Interviewer: The target is a TRAM domain-containing protein from Sphingomonadaceae, and the binder is a nanobody, numbered sequentially along its chain.

Target sequence: MDERLKTLQAQIIADQLAFNQATVGKRTRVLIEKPGRKPGQLVGKSPWLQSVHVYADGARIGDMIDVDIVSAGPNSLAGELTTRKEAA

Starting nanobody: QVQLQESGGGLVQAGGSLRLSCAASERISDIYTMGWFRQGPGKEREFAAAIRWSGGRTYYADSVKGRFTISRDNDKNTVYLQMNSLKPDDTAVYYCAAGVILGAVYATDEDFYAYWGQGTQVTVSS

In silico complex, binder last:
């Protein structure tokens, strides 16, 4: 019993990490929720409720912004502002 | 699942050199960045160096630039940290880490490294 539960939990954790890593290279909308730990850094949520860190000087809490995902950790994503399509 | 194992730590006198190795259990993907972090006595863990597996671009903390060199050996699935001109302030547990990181500013942030070794102790005596 305990071994089966541990195996399932490990698979769930691995699937979450794989999902985060598969997001790298994609664009997503991010709802800005709070400042991050570093100057100019903000943290928000993707539509899939992933935490997304981004340097977005000028964005405010409550803004919905487009972010290109460039990094993925076990608990969060990191992105860059979309520069090519923001004027459209 | 990538497993990382550090080696090469030890005791060395100030001014000396050590080379750390970090062997990966599987072939390292081209999308990975490999990094070294360190935690000194009474300090928070901090970034030391990183290398993009593809292309070999390197990143260094200001405190180690010019003294430490990160490199990789694709055939051995191994990343190295050559540490020269060691100072007592370099005393720390050194951790190897791996993550999917494309942006340079994020290579210094431990939150984006998914896989970690157990650490190897480096002690620099005066």
């Amino acid at each position: 019993m305990d071994e089966r539960l541990k195996t399932l939990q490990a698979q769930i954790i691995a699937d979450q990490l794989a999902f985060n890593q598969a997001t790298v290279g994609k664009r997503t909308r991010v709802l800005i929720e709070k400042p991050g730990r570093k100057p100019g850094q903000l943290v928000g949520k993707s539509p899939w409720l992933q935490s997304v860190h981004v340097y977005a000087d000028g964005a405010r809490i409550g803004d919905m912004i487009d972010v290109d995902i460039v990094s993925a950790g076990p608990n969060s994503l990191a992105g860059e502002l979309t520069t090519r399509k923001e004027a459209a | 699942q990538v497993q990382l194992q550090e080696s090469g730590g030890g005791l060395v006198q100030a001014g000396g050199s050590l080379r750390l190795s970090c062997a990966a259990s599987e072939r390292i993907s081209d999308i990975y960045t490999m990094g070294w972090f360190r935690q000194g006595p009474g300090k928070e863990r901090e970034f030391a160096a990183a290398i993009r597996w593809s292309g070999g671009r390197t990143y260094y903390a200001d405190s180690v630039k010019g003294r430490f060199t990160i490199s990789r050996d694709n055939d051995k699935n191994t990343v190295y940290l050559q540490m020269n001109s060691l100072k007592p302030d370099d005393t720390a547990v050194y951790y190897c880490a791996a993550g999917v990181i494309l942006g340079a500013v994020y290579a210094t942030d431990e939150d984006f490294y998914a896989y970690w070794g157990q650490g190897t102790q480096v002690t620099v005596s005066s």

How does this design sit on the target?

Designer: The prediction finds no position for it that can be trusted. All the structures and binding outcomes here are computed, not measured. Each variant is made from the best design so far, the template, and compared with it.

Interviewer: Is predicted binding impaired by F112I, in the binder's CDR3 loop?

Designer: Yes, impaired. An aromatic ring gives way to a smaller, branched side chain, but neither design settles on the target, so contacts can't explain the loss. F112 stays.

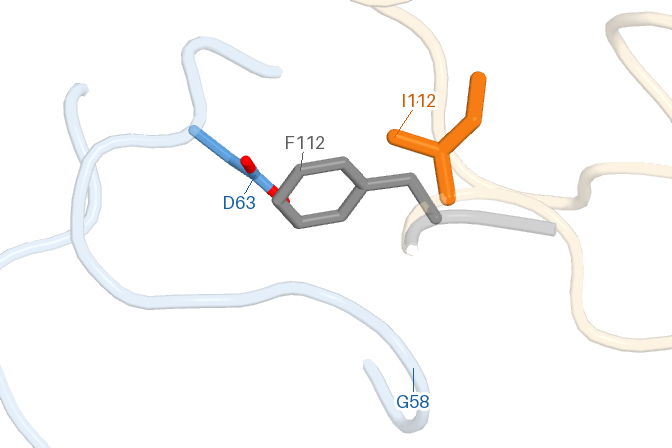
F112I near target G58 and D63, with the old binder laid onto the new pose, the old side chain gray, the new one orange and target residues blue. Here and below, any dashes link polar atoms that lie close in one sampled model; some don't hold up in repeat predictions, and the text doesn't count them.

Interviewer: In the model, does G103D, also in CDR3, tighten or loosen the complex?

Designer: Neither; it fares about the same. The replacement adds a negative charge and limits backbone flexibility, but the placement remains uncertain. The template keeps its glycine.

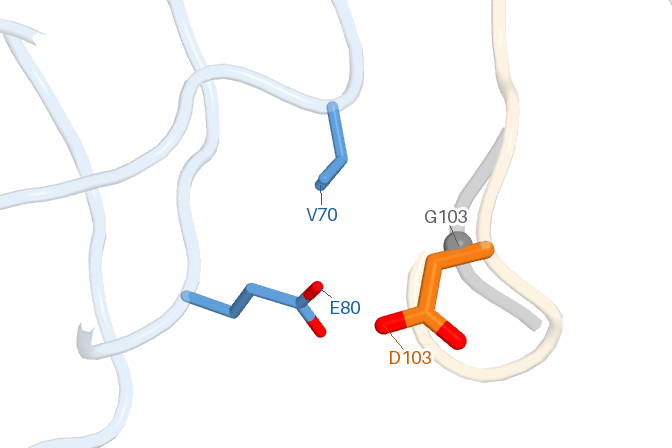
G103D with target V70 and E80.

Interviewer: Are the CDR3 replacements V100R and G103A tolerated together without loss of predicted affinity?

Designer: No, predicted affinity is lost. One adds a long, charged side chain and the other a methyl group. With no reliable pose before or after, I can't blame either individually. Both are dropped.

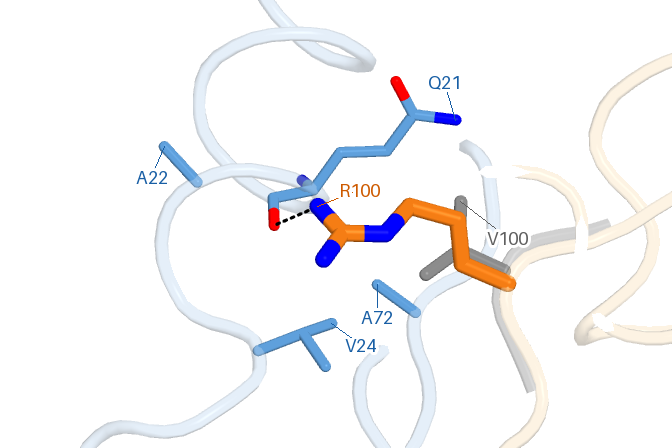
V100R with target Q21, A22, V24 and A72.

Interviewer: Does D109Q, in CDR3, compromise modelled recognition of the target?

Designer: No, recognition improves, and the nanobody now takes a definite position. Its Q109 hydrogen-bonds to Y55, on a target strand. Glutamine is neutral, reaches farther than aspartate, and can donate as well as accept hydrogen bonds, any of which may help here. This becomes the template.

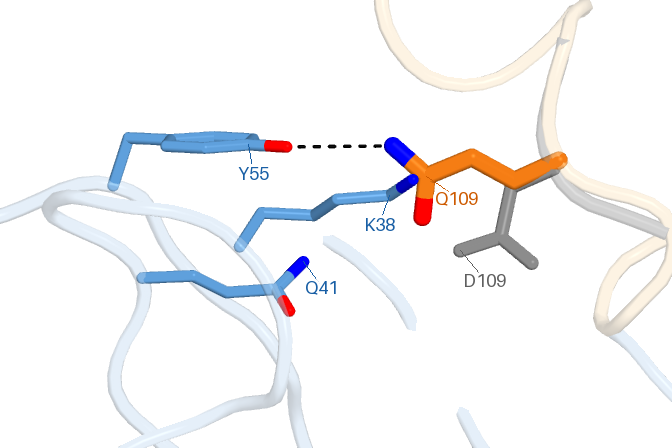
D109Q with target K38, Q41 and Y55.

Interviewer: Is binding expected to suffer with Y106G, in the same loop?

Designer: Yes, severely. The binder's Y106 lies against target Y55, V70, S71, A78 and G79, and hydrogen-bonds to the backbone of H53 and G79. Glycine removes the whole side chain, and the model can no longer place the nanobody reliably. I infer that this tyrosine anchors the loop to the target's strands. It stays.

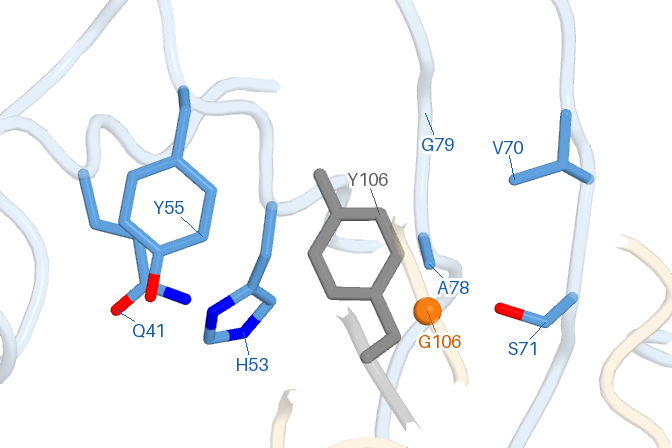
Y106G with target Q41, H53, Y55, V70, S71, A78 and G79.

Interviewer: Do F112Y and Y115F, both in CDR3, tighten or loosen the computed complex?

Designer: They loosen it. In the template, F112 rests on target H53, S76, L77 and A78, while Y115 meets L17 on a target helix. The variant has no dependable pose. The hydroxyl added at 112 may fit poorly, or the one removed at 115 may matter; the pair can't distinguish these. Neither is kept.

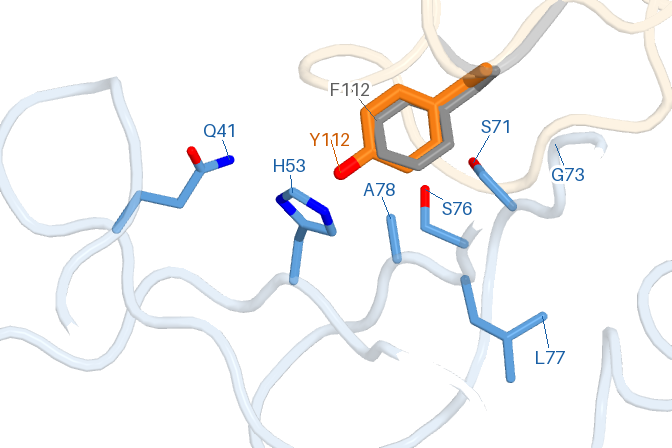
F112Y with target Q41, H53, S71, G73, S76, L77 and A78, the variant laid onto the earlier design's pose.

Interviewer: Does the model tolerate V100I without loss of affinity?

Designer: Yes, and predicted affinity even improves. Like valine, isoleucine touches target Q21 and V24 and shares a backbone hydrogen bond with A72. Its extra carbon may fill that space better. Elsewhere, binder Q109 gains a hydrogen bond to target Q41, and binder D111 loses a salt bridge to target R37, so the benefit needn't be purely local. I100 joins the template.

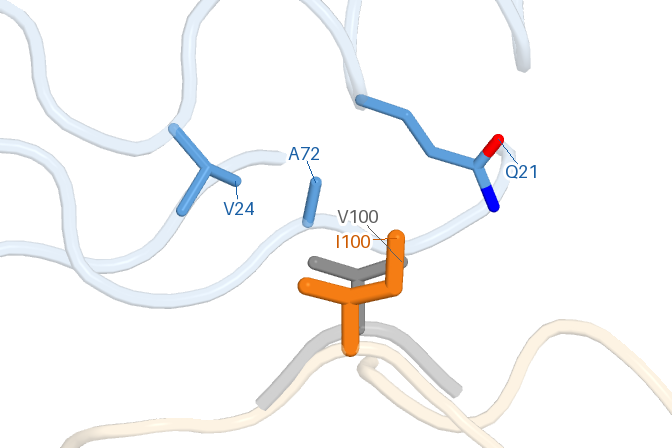
V100I with target Q21, V24 and A72.

Interviewer: Do Y106L, A114F and Y115H, all in CDR3, compromise predicted recognition?

Designer: Yes, badly, and the binding position becomes uncertain. Leucine lacks the ring and hydroxyl that Y106 brings to the target's strands. Binder A114 and Y115 both lean on target L17; the first becomes much bulkier, the second smaller and more polar. Losing the tyrosine at 106 is a plausible cause, but all three could contribute. The template stands.

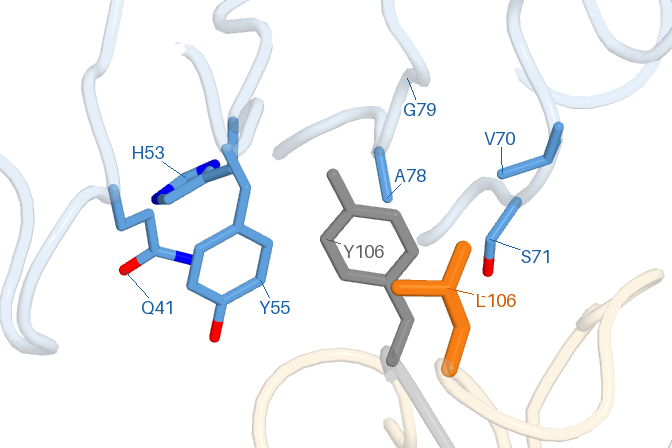
Y106L with target Q41, H53, Y55, V70, S71, A78 and G79.

Interviewer: Is computed binding impaired by I100K, F112M and A114M together?

Designer: Yes, greatly, and no clear pose survives. Lysine brings a charge where I100 meets target Q21 and V24. A flexible methionine replaces the ring against target H53, S71 and S76 through A78, and another lengthens the small side chain beside L17. Any of these could upset the fit, and none is carried forward.

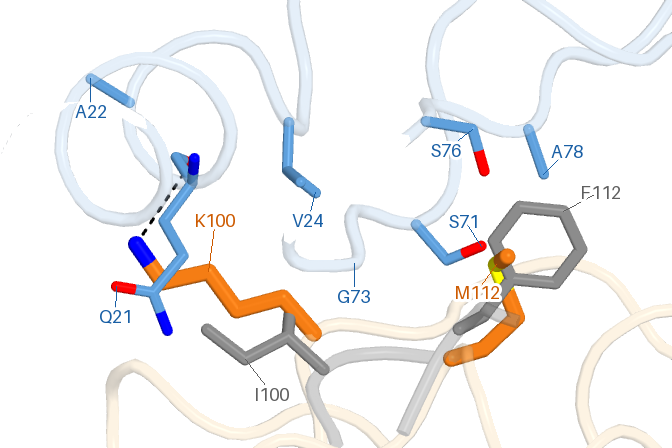
I100K and F112M with target Q21, A22, V24, S71, G73, S76 and A78.

Interviewer: In the prediction, does V105I in CDR3 tighten or loosen the complex?

Designer: Neither; it is essentially unchanged. Both side chains rest against target Y55, which seems content with either. The salt bridge from binder D111 to target R37 returns, with no evident benefit. The template keeps valine.

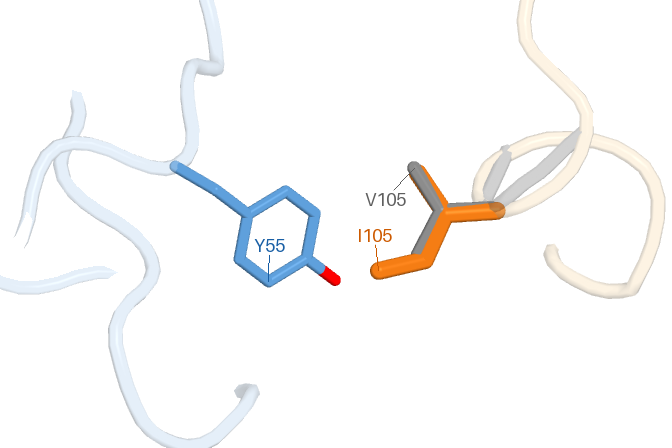
V105I with target Y55.

Interviewer: Are I31R in CDR1 and D111E in CDR3 tolerated without loss of modelled affinity?

Designer: Yes, and modelled affinity rises. I31 makes no lasting contact, whereas the longer arginine hydrogen-bonds to the backbone of target Q21. E111, like the aspartate, only grazes target H53, G73, P74 and S76, and binder F112 loses touch with target S71. The new hydrogen bond is an appealing explanation, but its effect isn't isolated. Both replacements enter the template.

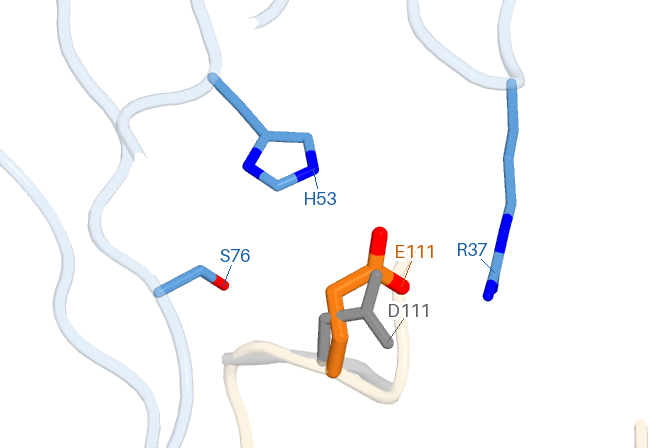
D111E with target R37, H53 and S76.

Interviewer: Is recognition expected to be compromised by L102W, G103A and V105I in CDR3?

Designer: No, it is expected to improve. W102 keeps leucine's contacts with target V24 and V70 and its backbone hydrogen bonds with V70 and S71, while its broad ring also reaches G25. A103 sits against V70, where glycine only brushes V70, S71 and E80. I105 still meets target Y55, and binder A114 gains contact with target P74. Since V105I alone makes little difference, fuller packing at 102 and 103 is the likelier source, though I can't divide the credit. All three are kept.

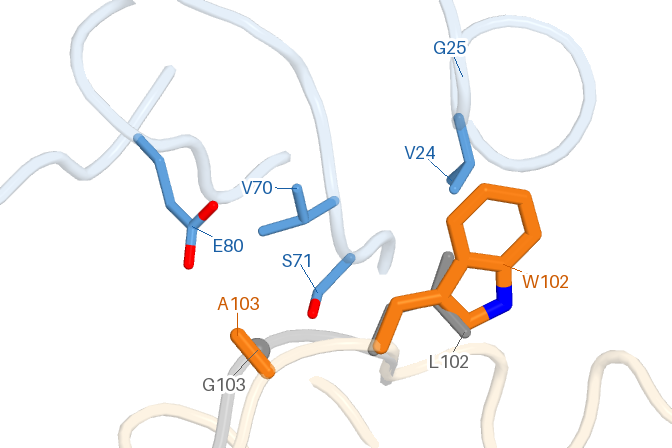
L102W and G103A with target V24, G25, V70, S71 and E80.

Interviewer: Is predicted binding impaired by W102M with A103Y?

Designer: Yes, sharply. M102 retains the backbone hydrogen bonds and the contact with target V70, but loses V24 and G25. Y103 reaches past V70 to target E80 and R84, hydrogen-bonding to the R84 backbone. Meanwhile, binder Y106 loses its hydrogen bond to target H53 and its packing against S71 and G79. The new contacts apparently can't make up for thinner packing at 102 and a disturbed anchor. The template is unchanged.

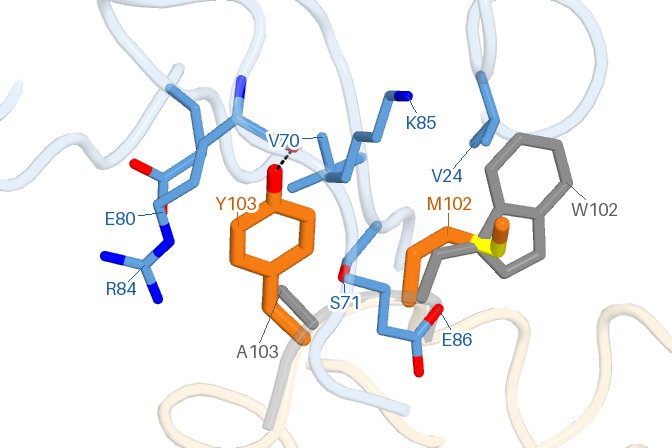
W102M and A103Y with target V24, V70, S71, E80, R84, K85 and E86.

Interviewer: Does Y106H tighten or loosen the modelled complex?

Designer: It loosens it. Histidine touches target S71 and A78 and hydrogen-bonds to S71, but gives up the packing on Y55, V70 and G79 and both bonds to the target backbone. Binder Q109 also loses its hydrogen bonds to target Q41 and Y55, and binder F112 leaves H53. New contacts, from binder R31 to the target's V24 backbone and from F112 to A72, don't compensate. The smaller ring seems unable to span this site, so tyrosine stays.

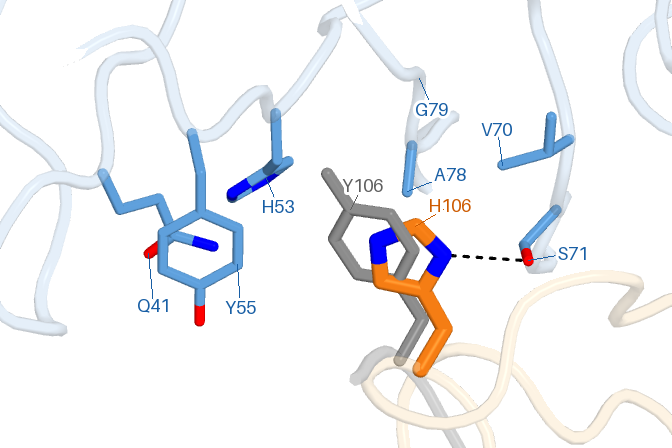
Y106H with target Q41, H53, Y55, V70, S71, A78 and G79.

Interviewer: Is A114G tolerated without loss of computed affinity?

Designer: No, computed affinity falls. Alanine nestles against target L17 and P74, which glycine hardly reaches, although binder F112 picks up target A72. The methyl group probably supplies useful hydrophobic contact and may also steady the loop. A114 remains.

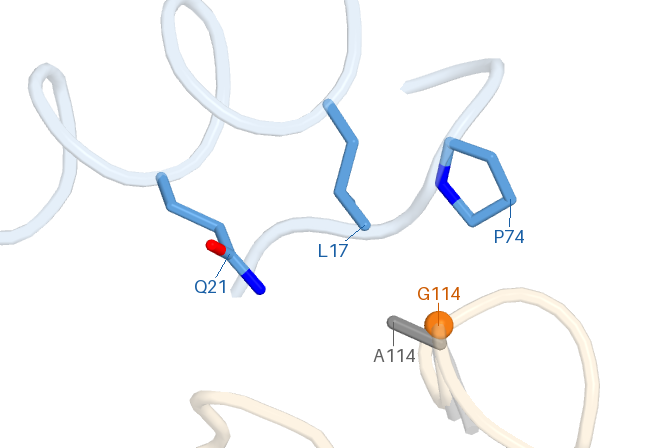
A114G with target L17, Q21 and P74.

Interviewer: Does A114G combined with Y115I compromise recognition in the model?

Designer: Yes, it does. G114 again scarcely meets target L17 and P74, and I115 doesn't maintain tyrosine's contact with L17. Binder F112 gains target A72, while binder Q109 loses its hydrogen bond to target Q41. A114G is unfavorable alone, so I can't say what Y115I adds. Neither is kept.

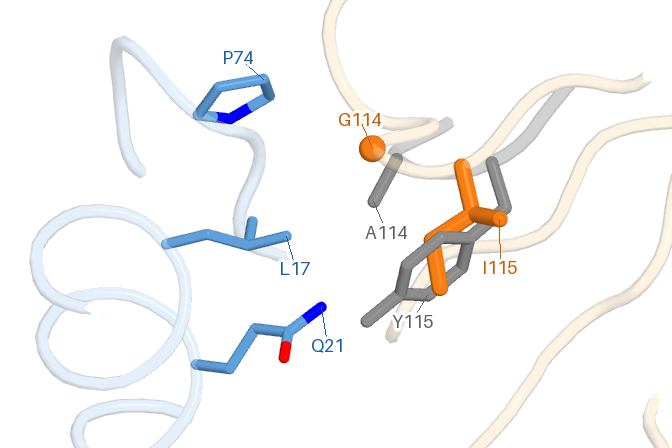
A114G and Y115I with target L17, Q21 and P74.

Interviewer: Is binding predicted to be impaired by W102N and F112N?

Designer: Yes, heavily. N102 keeps its packing and backbone bond with target V70, but loses V24, G25 and the bond to S71. N112 only skims target S71, A72, G73 and A78, where phenylalanine presses on H53, S76 and A78. Binder Y106 also loses its H53 bond and S71 contact, and Q109 its Q41 bond. Small polar amides probably can't cover the surface that the two aromatic side chains do. Both replacements are dropped.

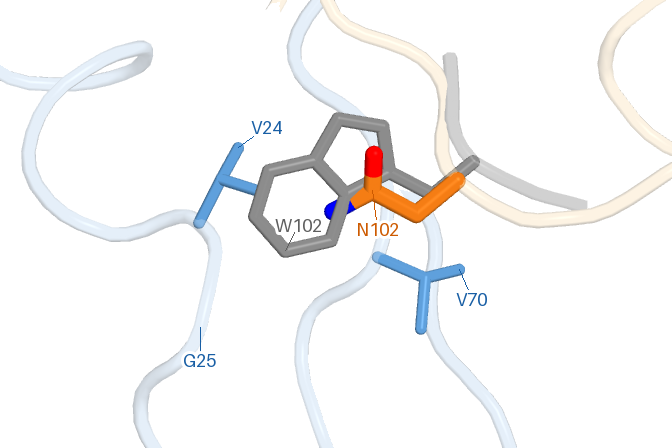
W102N with target V24, G25 and V70.

Interviewer: Which design comes out best overall?

Designer: The template carrying I31R, V100I, L102W, G103A, V105I, D109Q and D111E. It is predicted to bind far better than the start, and its modelled interface is well defined.

Final sequence: QVQLQESGGGLVQAGGSLRLSCAASERISDRYTMGWFRQGPGKEREFAAAIRWSGGRTYYADSVKGRFTISRDNDKNTVYLQMNSLKPDDTAVYYCAAGIIWAAIYATQEEFYAYWGQGTQVTVSS

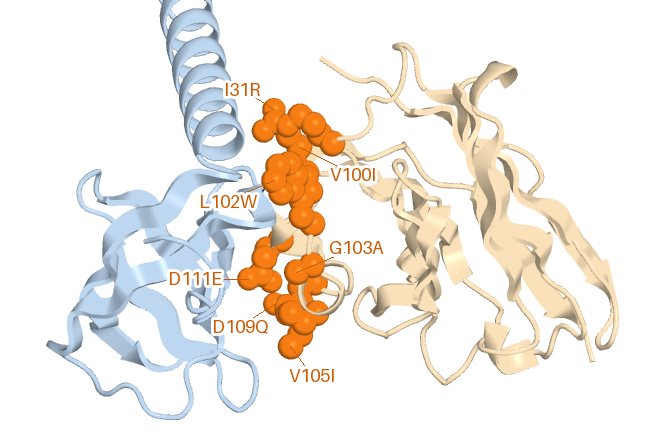
The whole final complex, with the target pale blue, the binder pale orange and side chains that differ from the start as orange spheres.

Interviewer: What does this target want from a binder?

Designer: The predictions favor a CDR3 that pairs its backbone with target V70 through A72 and covers the neighboring surface with hydrophobic and aromatic side chains. Tyrosine at binder 106 combines broad packing with hydrogen bonds to the target backbone. Neutral glutamine at 109 reaches target Q41 and Y55, isoleucine at 100 fits against Q21 and V24, and I101 rests on S71. Alanine at 114 supplies a methyl group against target L17 and P74, with Y115 alongside and F112 covering H53, S76 and A78. Valine or isoleucine serves at 105. W102, A103, R31 and E111 are favored too, though only as parts of combinations.

The predictions argue against shrinking Y106, putting glycine at 114 or keeping aspartate at 109. With less certainty, they also disfavor a positive charge at 100, a bulky residue at 103 or 114, methionine or asparagine at 102, and replacing F112.